# A minibinder against a PemK/MazF family toxin

A lone tryptophan, set in a loop rich in arginine and proline, was the most distinctive residue of the site. The target was a type II toxin-antitoxin system PemK/MazF family toxin from Verrucomicrobiota.

Target sequence: MTSRGPRWPSRRLRFGTTPKMPSTTNYNRGDVVLVPFPFTDLTTSKQRPALVVSADNYNATRRDVVVVAITSQLPAVIAADEYEIGAPDLAACGLPKSSLVKLSKVVTLHQQLVVKRMGRMPAATLAQIPAQLREFFS

Starting minibinder, 93 residues: EGYSFREIVEAMVSLAEEMEEEGLSIKELLEKAREEGYEEVLEAIDAISNYLWQNFISEGEALELVRRYLEREGLGDEFEVVKEIVEHAMDYD

The predicted pose of the binder on its target:
Amino acid sequence: MTSRGPRWPSRRLRFGTTPKMPSTTNYNRGDVVLVPFPFTDLTTSKQRPALVVSADNYNATRRDVVVVAITSQLPAVIAADEYEIGAPDLAACGLPKSSLVKLSKVVTLHQQLVVKRMGRMPAATLAQIPAQLREFFS
Amino acid sequence: EGYSFREIVEAMVSLAEEMEEEGLSIKELLEKAREEGYEEVLEAIDAISNYLWQNFISEGEALELVRRYLEREGLGDEFEVVKEIVEHAMDYD
């Protein structure tokens, strides 16, 4: 096999890392946010959705936010530490396809690393998440 | 400021051509690129992914717009391979 890779246009694609725009938005529990990939090599700009689970008072007074990961990888059997986002809620969450909350994938990150708010989990659905988190840590 | 939709679809077509030439899925192409150091391939998929996340609410919406664009450009026969790239770029695990 020849070792030729594919040709990319001769000018480099410029990913404007969006200049670090100061976040003018406070994040609230239940917001679905786009964040950098928290467990990968930081040499790539890979973005993933996550659910804000930290309390509103924490988010308003601290520089960090606590999130849980959202995945599009749906298993055949939903585990106790997983919550499937129902189809009626996907648009409100700003999610492009069937999605699962991974309650065990808890990450604390600086609020300035949040790329954008994608949407918001409806309150009735959100109400289950703190209880499931408490159960997971019990 | 970032990439135009045209530039992103051109990147998709370039990856699709490489997939077809090598007989590889998108996952296999990316694994090969990581192993062999083809940085441009890795940069392309990251560009595509970031653009799609920034600009579309749903995967279906993205696929429909890409399909229509390819048809207008005379590249409709590339859509099935490009679809694999879009689906991969909008997965999150």
């Amino acid at each position: 096999m020849t070792s030729r890779g594919p040709r990319w246009p001769s000018r480099r694609l410029r990913f404007g890392t969006t200049p670090k725009m100061p976040s003018t938005t406070n994040y609230n529990r239940g917001d679905v946010v786009l964040v950098p990939f928290p467990f990968t090599d930081l040499t790539t700009s890979k973005q993933r959705p996550a659910l804000v689970v930290s309390a509103d008072n924490y988010n308003a007074t601290r520089r960090d936010v606590v999130v849980v990961a959202i995945t599009s990888q749906l298993p055949a059997v939903i585990a106790a530490d997983e919550y499937e986002i129902g189809a009626p809620d996907l648009a409100a969450c700003g999610l492009p396809k069937s999605s699962l909350v991974k309650l065990s994938k808890v990450v604390t990150l600086h609020q300035q690393l949040v790329v954008k708010r994608m949407g918001r989990m409806p309150a009735a659905t959100l109400a289950q998440i703190p209880a499931q988190l408490r159960e997971f840590f019990s | 400021e970032g990439y135009s939709f045209r530039e992103i679809v051109e990147a998709m077509v370039s990856l699709a051509e490489e997939m077809e030439e090598e007989g590889l899925s998108i996952k296999e192409l990316l694994e090969k690129a990581r192993e062999e150091g083809y940085e441009e391939v890795l940069e392309a998929i990251d560009a595509i992914s970031n653009y799609l996340w920034q600009n579309f609410i749903s995967e279906g919406e993205a696929l429909e717009l890409v399909r229509r664009y390819l048809e207008r450009e005379g590249l409709g026969d590339e859509f099935e391979v490009v679809k694999e790239i879009v689906e991969h770029a909008m997965d999150y695990d």

All structures and changes in binding described here were computed, and none was measured. The starting design could not be placed reliably on the target. Each mutant was made by editing the binder, beginning from the best design so far.

## Helix 3 and the target's nonpolar patch

The first mutant changed tryptophan 53 to phenylalanine and isoleucine 57 to tyrosine. It was a better predicted binder, and both edits were kept. A defined pose emerged, with Phe53 in helix 3 resting against target Leu34, Pro49 and Pro96 and its backbone hydrogen-bonded to target Lys116. Tyr57, in the following loop, only grazed the target around Pro96. The smaller ring at 53 may have suited this nonpolar patch, though neither edit was tested alone.

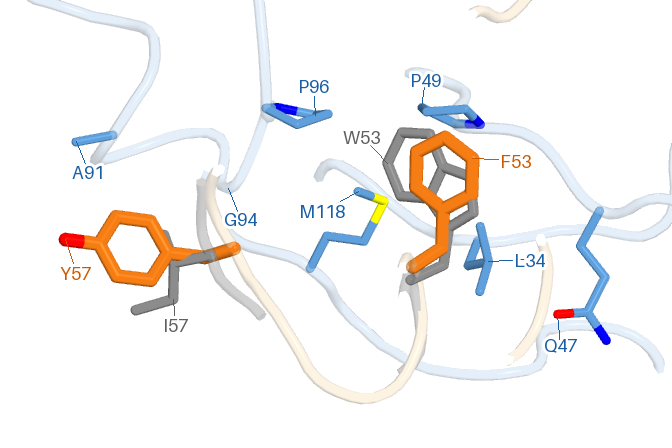
Tryptophan 53 to phenylalanine and isoleucine 57 to tyrosine near target Leu34, Pro49 and Pro96, with old side chains gray, new ones orange and target residues blue. Only one of the repeated predictions is pictured each time, with dashes for its possible hydrogen bonds; only those that persist from model to model count as bonds in the text.

## Helix 1 and the target's N-terminal loop

Alanine 11 to asparagine with glutamate 21 to lysine left predicted binding about the same and was not kept. The pose shifted and Asn11 met target Leu13, while Lys21 lost glutamate's salt bridge to target Arg4. Gain and loss may have cancelled.

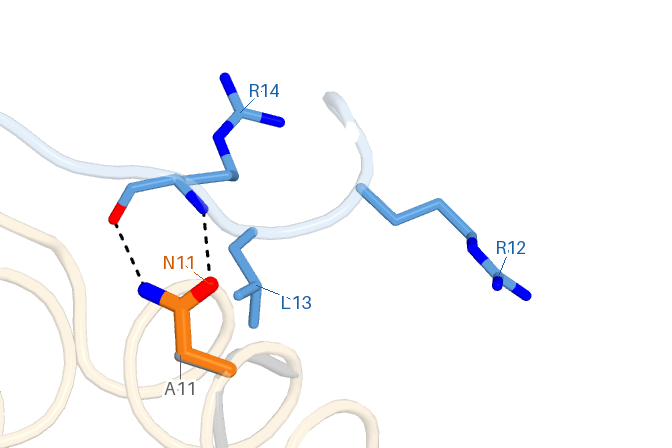
Alanine 11 to asparagine near target Leu13, with the old binder laid onto the new pose.

Glutamate 18 to tryptophan with methionine 90 to leucine was predicted to bind more tightly and was carried forward. Trp18 only brushed target Pro6 and Arg7, and Leu90 in helix 5 lay against target Pro96 as methionine had, so their own contacts explained little. Elsewhere, the backbone of binder Asp93 gained a hydrogen bond to target Thr71, and binder Glu21 lost its salt bridge.

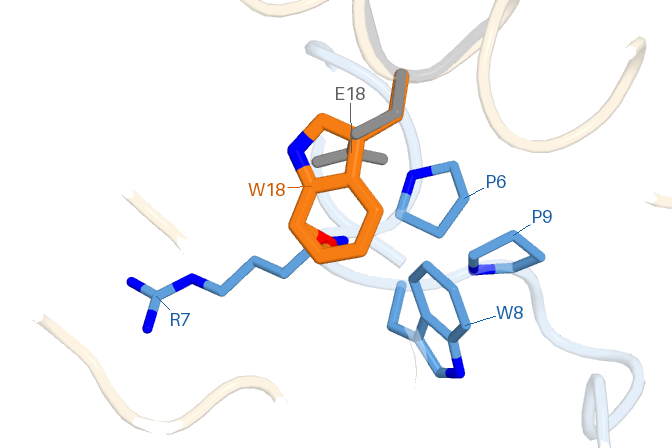
Glutamate 18 to tryptophan near target Pro6 and Arg7, with the old binder laid onto the new pose.

## Helix 3 and the binder's C-terminal loop

Glutamate 43 to lysine, aspartate 46 to serine and tyrosine 92 to phenylalanine together gave a poorer predicted binder, which was dropped. Ser46 lost aspartate's hydrogen bond to target Thr44 and its contact with target Lys46. Phe92 stayed among target Pro49, Ile70 and Pro96 but, lacking a hydroxyl, no longer bonded to target Ser99 or the Lys97 backbone. Either polar loss could have mattered.

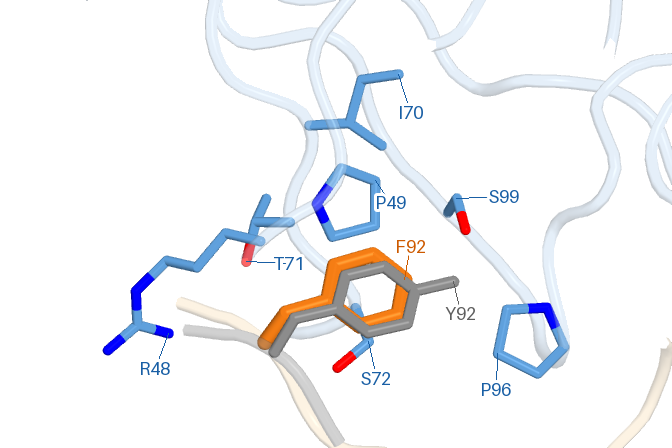
Tyrosine 92 to phenylalanine among target Pro49, Ile70, Pro96 and Ser99.

Glutamate 43 to lysine, now paired with isoleucine 45 to tyrosine, was predicted to stabilize the complex, and both edits stayed. Position 43 still only skimmed target Phe15, and Tyr45 just reached target Lys46. The benefit may have been indirect: binder Asp46 gained a hydrogen bond to the backbone of target Ser45, although binder Phe53 lost its backbone bond to target Lys116.

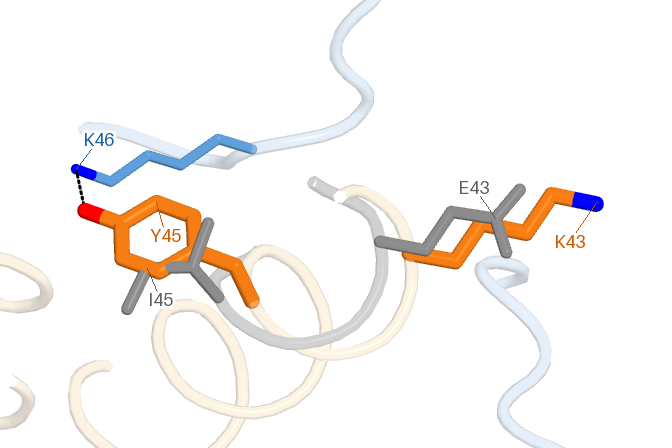
Glutamate 43 to lysine and isoleucine 45 to tyrosine, shown with target Lys46.

Alanine 11 to isoleucine with aspartate 91 to serine scored about level with the best design so far and was set aside. Ile11 touched target Leu13 as well as Phe15. Ser91 retained a backbone hydrogen bond to target Lys46 but gave up the salt bridge to target Lys97. Contacts around target Trp8 were reshuffled without evident benefit.

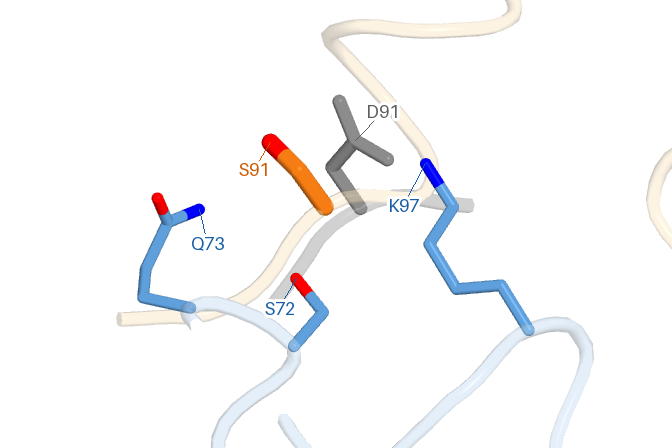
Aspartate 91 to serine near target Ser72, Gln73 and Lys97.

The next mutant changed tyrosine 38 to glutamate, lysine 43 to glutamate and valine 81 to threonine. It was predicted to bind more weakly and was discarded. Binder Tyr38, in a loop, had covered target Gly5 and Pro6 and bonded to the glycine's backbone, whereas Glu38 made no lasting contact. That loss seemed the likeliest cause, since position 43 remained marginal and position 81 stayed off the target.

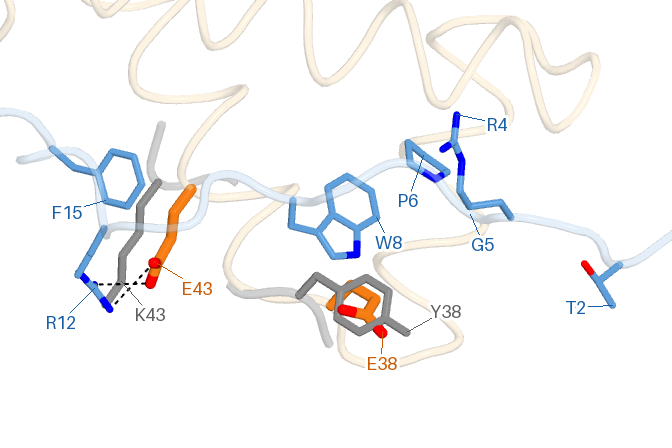
Tyrosine 38 to glutamate and lysine 43 to glutamate, shown with target Gly5, Pro6 and Phe15.

Serine 49 to glutamate with asparagine 50 to histidine scored far below the best design so far. Glu49 formed a salt bridge with target Lys46, but His50 lay against target Thr18, without asparagine's hydrogen bonds to the target backbone at Ser45 and Gln47. Binder Asp46 also lost its hold on target Thr44 through Lys46. The new charge pair apparently could not replace that network.

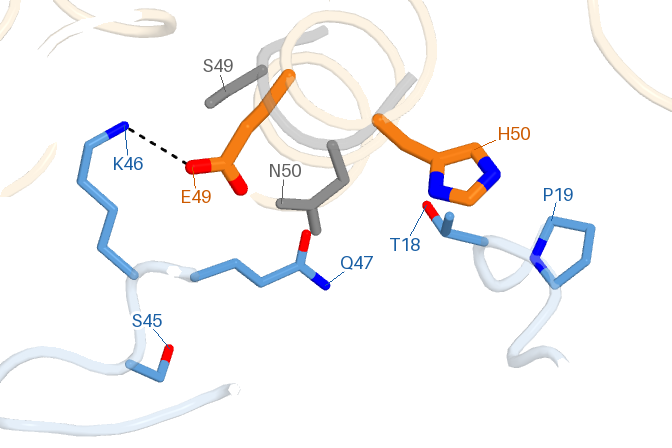
Serine 49 to glutamate and asparagine 50 to histidine near target Thr18, Ser45, Lys46 and Gln47.

## Loops and flanks of the interface

Glutamate 1 to glutamine, phenylalanine 56 to asparagine and aspartate 91 to serine made a better predicted binder, and all three were adopted. Phe56 had made no steady contact, whereas Asn56 hydrogen-bonded to target Lys116 and the Met118 backbone. Ser91 replaced the salt bridge to target Lys97 with a hydrogen bond, and Gln1 hardly reached the target. The new amide at 56 was a plausible, though unproven, source of the gain.

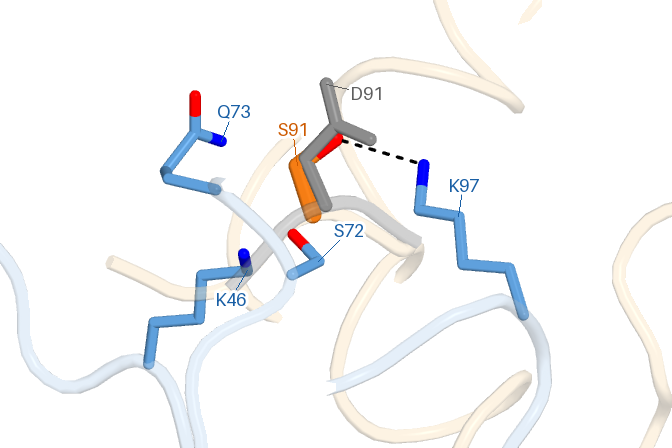
Aspartate 91 to serine, shown with target Lys46 and Lys97.

Serine 91 to histidine with tyrosine 92 to serine was predicted to destabilize the complex severely and was rejected. No reliable pose remained. Binder Tyr92 had nestled among target Arg48, Pro49, Ile70 and Pro96, bonding to target Thr71 and Ser72 through its backbone and Ser99 through its hydroxyl. Serine was probably too small for that space, though histidine may have contributed.

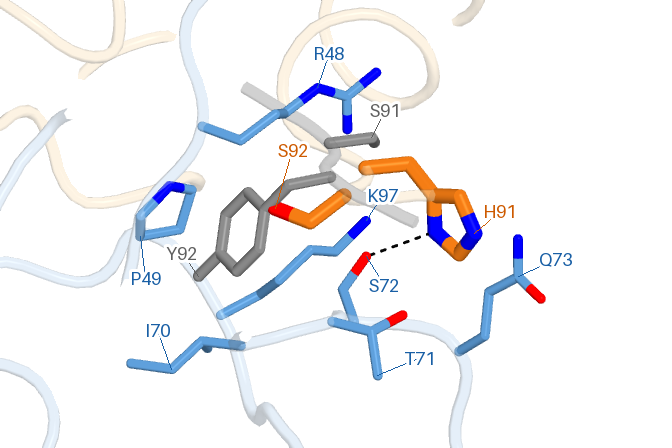
Serine 91 to histidine and tyrosine 92 to serine, shown with target Pro49, Ile70, Ser72 and Lys97.

Alanine 11 to isoleucine, serine 58 to threonine and histidine 88 to glutamate scored above the best design so far and replaced it. Thr58, with its extra methyl group, sat more fully against target Pro96. Glu88 lightly touched target Lys46, where its negative charge may have helped. Ile11 grazed target Trp8 and lost alanine's contact with target Phe15.

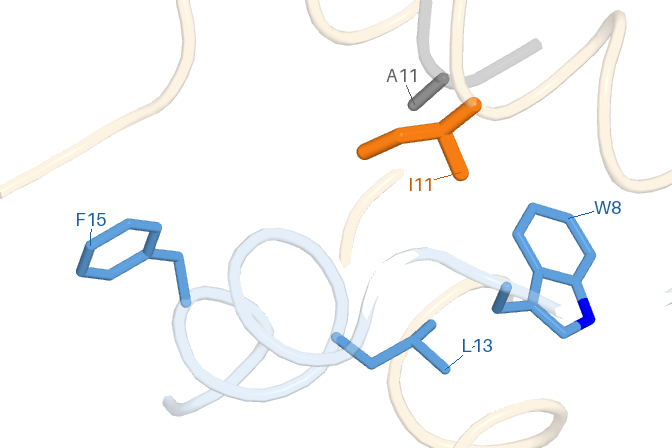
Alanine 11 to isoleucine near target Trp8, Leu13 and Phe15.

## Helix faces at target Trp8, Lys46 and Gln47

Serine 14 to glycine, tryptophan 18 to arginine and leucine 90 to phenylalanine produced a much poorer predicted binder, which was dropped. Helix 1 lost the packing of Ser14 against target Trp8 and of Trp18 against target Gly5 and Pro6. Glycine may have loosened the helix, and arginine may have been unwelcome beside a basic loop. Phe90 still met target Pro96, but binder Glu87 and Ser91 lost hydrogen bonds to target Lys97.

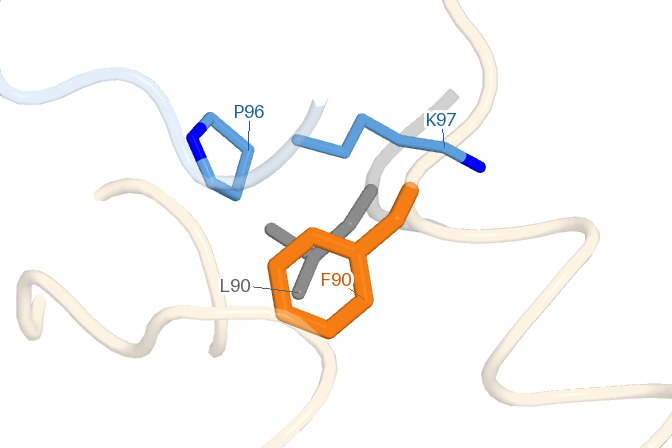
Leucine 90 to phenylalanine beside target Pro96 and Lys97.

With glutamate 40 to leucine and glutamine 54 to asparagine, the design was predicted to bind more weakly, so neither edit stayed. Leu40 gained contact with target Trp8 and Phe15. Asn54 preserved the hydrogen bonds to target Gln47 and Lys116 but no longer leaned on target Val115, suggesting that glutamine's extra length was useful.

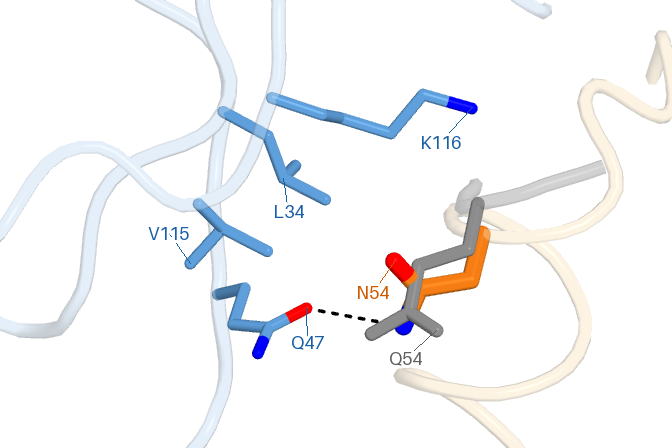
Glutamine 54 to asparagine near target Gln47, Val115 and Lys116.

Aspartate 46 to asparagine, serine 49 to leucine and glutamate 88 to asparagine scored far below the best design so far. Leu49 contacted target Lys46 and Gln47, but binder Asn50 and Gln54 lost their hydrogen bonds to that glutamine. Asn46 barely reached the target, and Asn88 had no steady contact. Crowding at 49 and the removal of negative charge near target Lys46 were both possible causes.

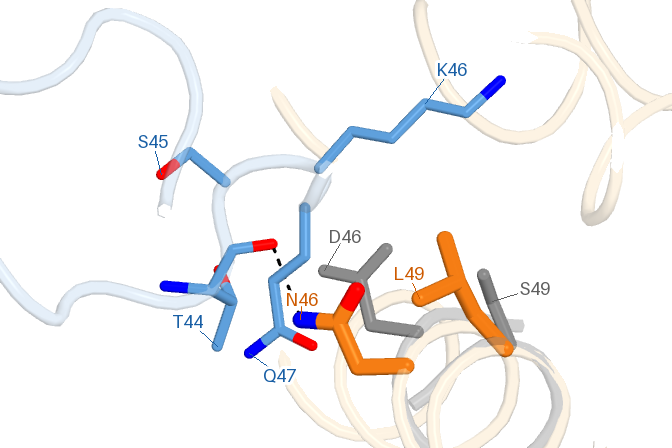
Aspartate 46 to asparagine and serine 49 to leucine along target Thr44 through Gln47.

Serine 14 to tyrosine with alanine 47 to lysine was predicted to destabilize the complex and was not retained. Tyr14 spread across target Pro6 through Pro9, while position 47 remained out of contact. Binder Leu15 came away from target Trp8, and binder Tyr45 from target Lys46, so the added bulk may have disturbed existing packing.

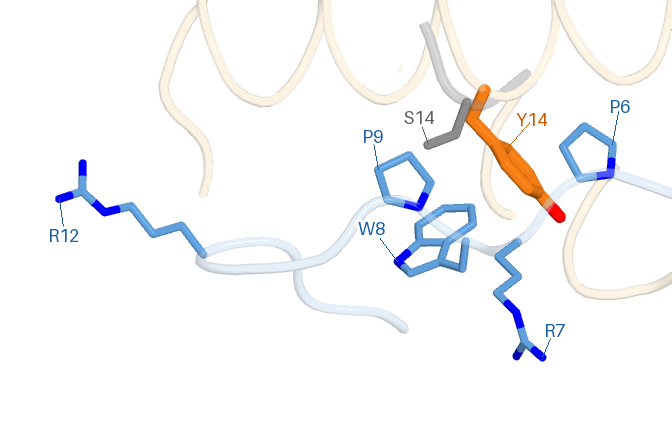
Serine 14 to tyrosine beside target Pro6, Arg7, Trp8 and Pro9.

Alanine 47 to asparagine with serine 49 to tryptophan was predicted to bind far more weakly and was discarded. Asn47 only brushed target Arg14 and Phe15. Trp49 lay across target Lys46 and Gln47, while binder Tyr45 and Asp46 lost their packing against the lysine and binder Asn50 lost its bond to the glutamine's backbone. The large ring probably displaced its neighbours.

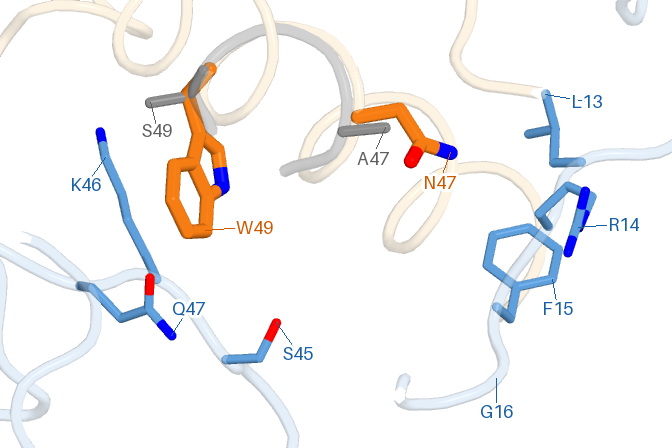
Alanine 47 to asparagine and serine 49 to tryptophan near target Phe15, Lys46 and Gln47.

Alanine 44 to phenylalanine with aspartate 46 to glutamine was a poorer predicted binder and was not kept. Phe44 newly reached target Trp8 and Phe15, while Gln46 rested on target Thr44 and Ser45 instead of Lys46. Losing the acidic group beside that lysine may have outweighed the aromatic contacts.

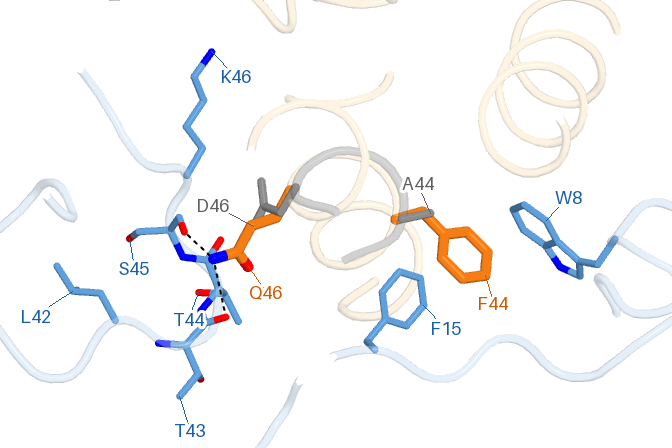
Alanine 44 to phenylalanine and aspartate 46 to glutamine near target Trp8, Phe15, Thr44 and Lys46.

## The whole interface

The best design overall was the mutant that brought in Ile11, Thr58 and Glu88. It also carried the earlier Gln1, Trp18, Lys43, Tyr45, Phe53, Asn56, Tyr57, Leu90 and Ser91. It was a far better predicted binder than the start, with a confidently modelled interface.

Final sequence: QGYSFREIVEIMVSLAEWMEEEGLSIKELLEKAREEGYEEVLKAYDAISNYLFQNNYTEGEALELVRRYLEREGLGDEFEVVKEIVEEALSYD

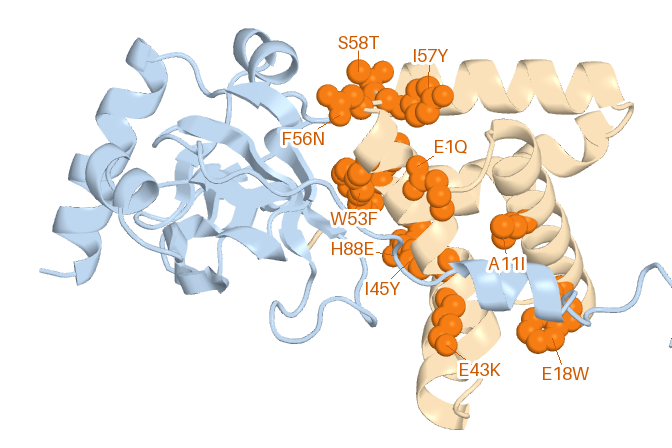
The final complex, with the target pale blue, the binder pale orange and side chains that differ from the start as orange spheres.

The predictions favored two aromatic anchors on the binder: phenylalanine at 53 against target Leu34, Pro49 and Pro96, and tyrosine at 92 with its hydroxyl at target Ser99. Binder Thr58 and Leu90 added packing around target Pro96, and binder Glu59 paired with target Lys97. Along target Lys46 and Gln47, the favored binder face was largely polar, with Tyr45, an acidic Asp46, a small Ser49 and the amides Asn50 and Gln54. At the edges, binder Asn56 bonded to target Lys116, while binder Ser14 and Trp18 met the target's N-terminal loop.

Because edits came in groups, these preferences remained inferences. The predictions disfavored mutants that enlarged binder Ser49, replaced Asp46 or Tyr92, or shortened Gln54. Extra bulk toward target Trp8 and Phe15 did not make up for established contacts lost elsewhere.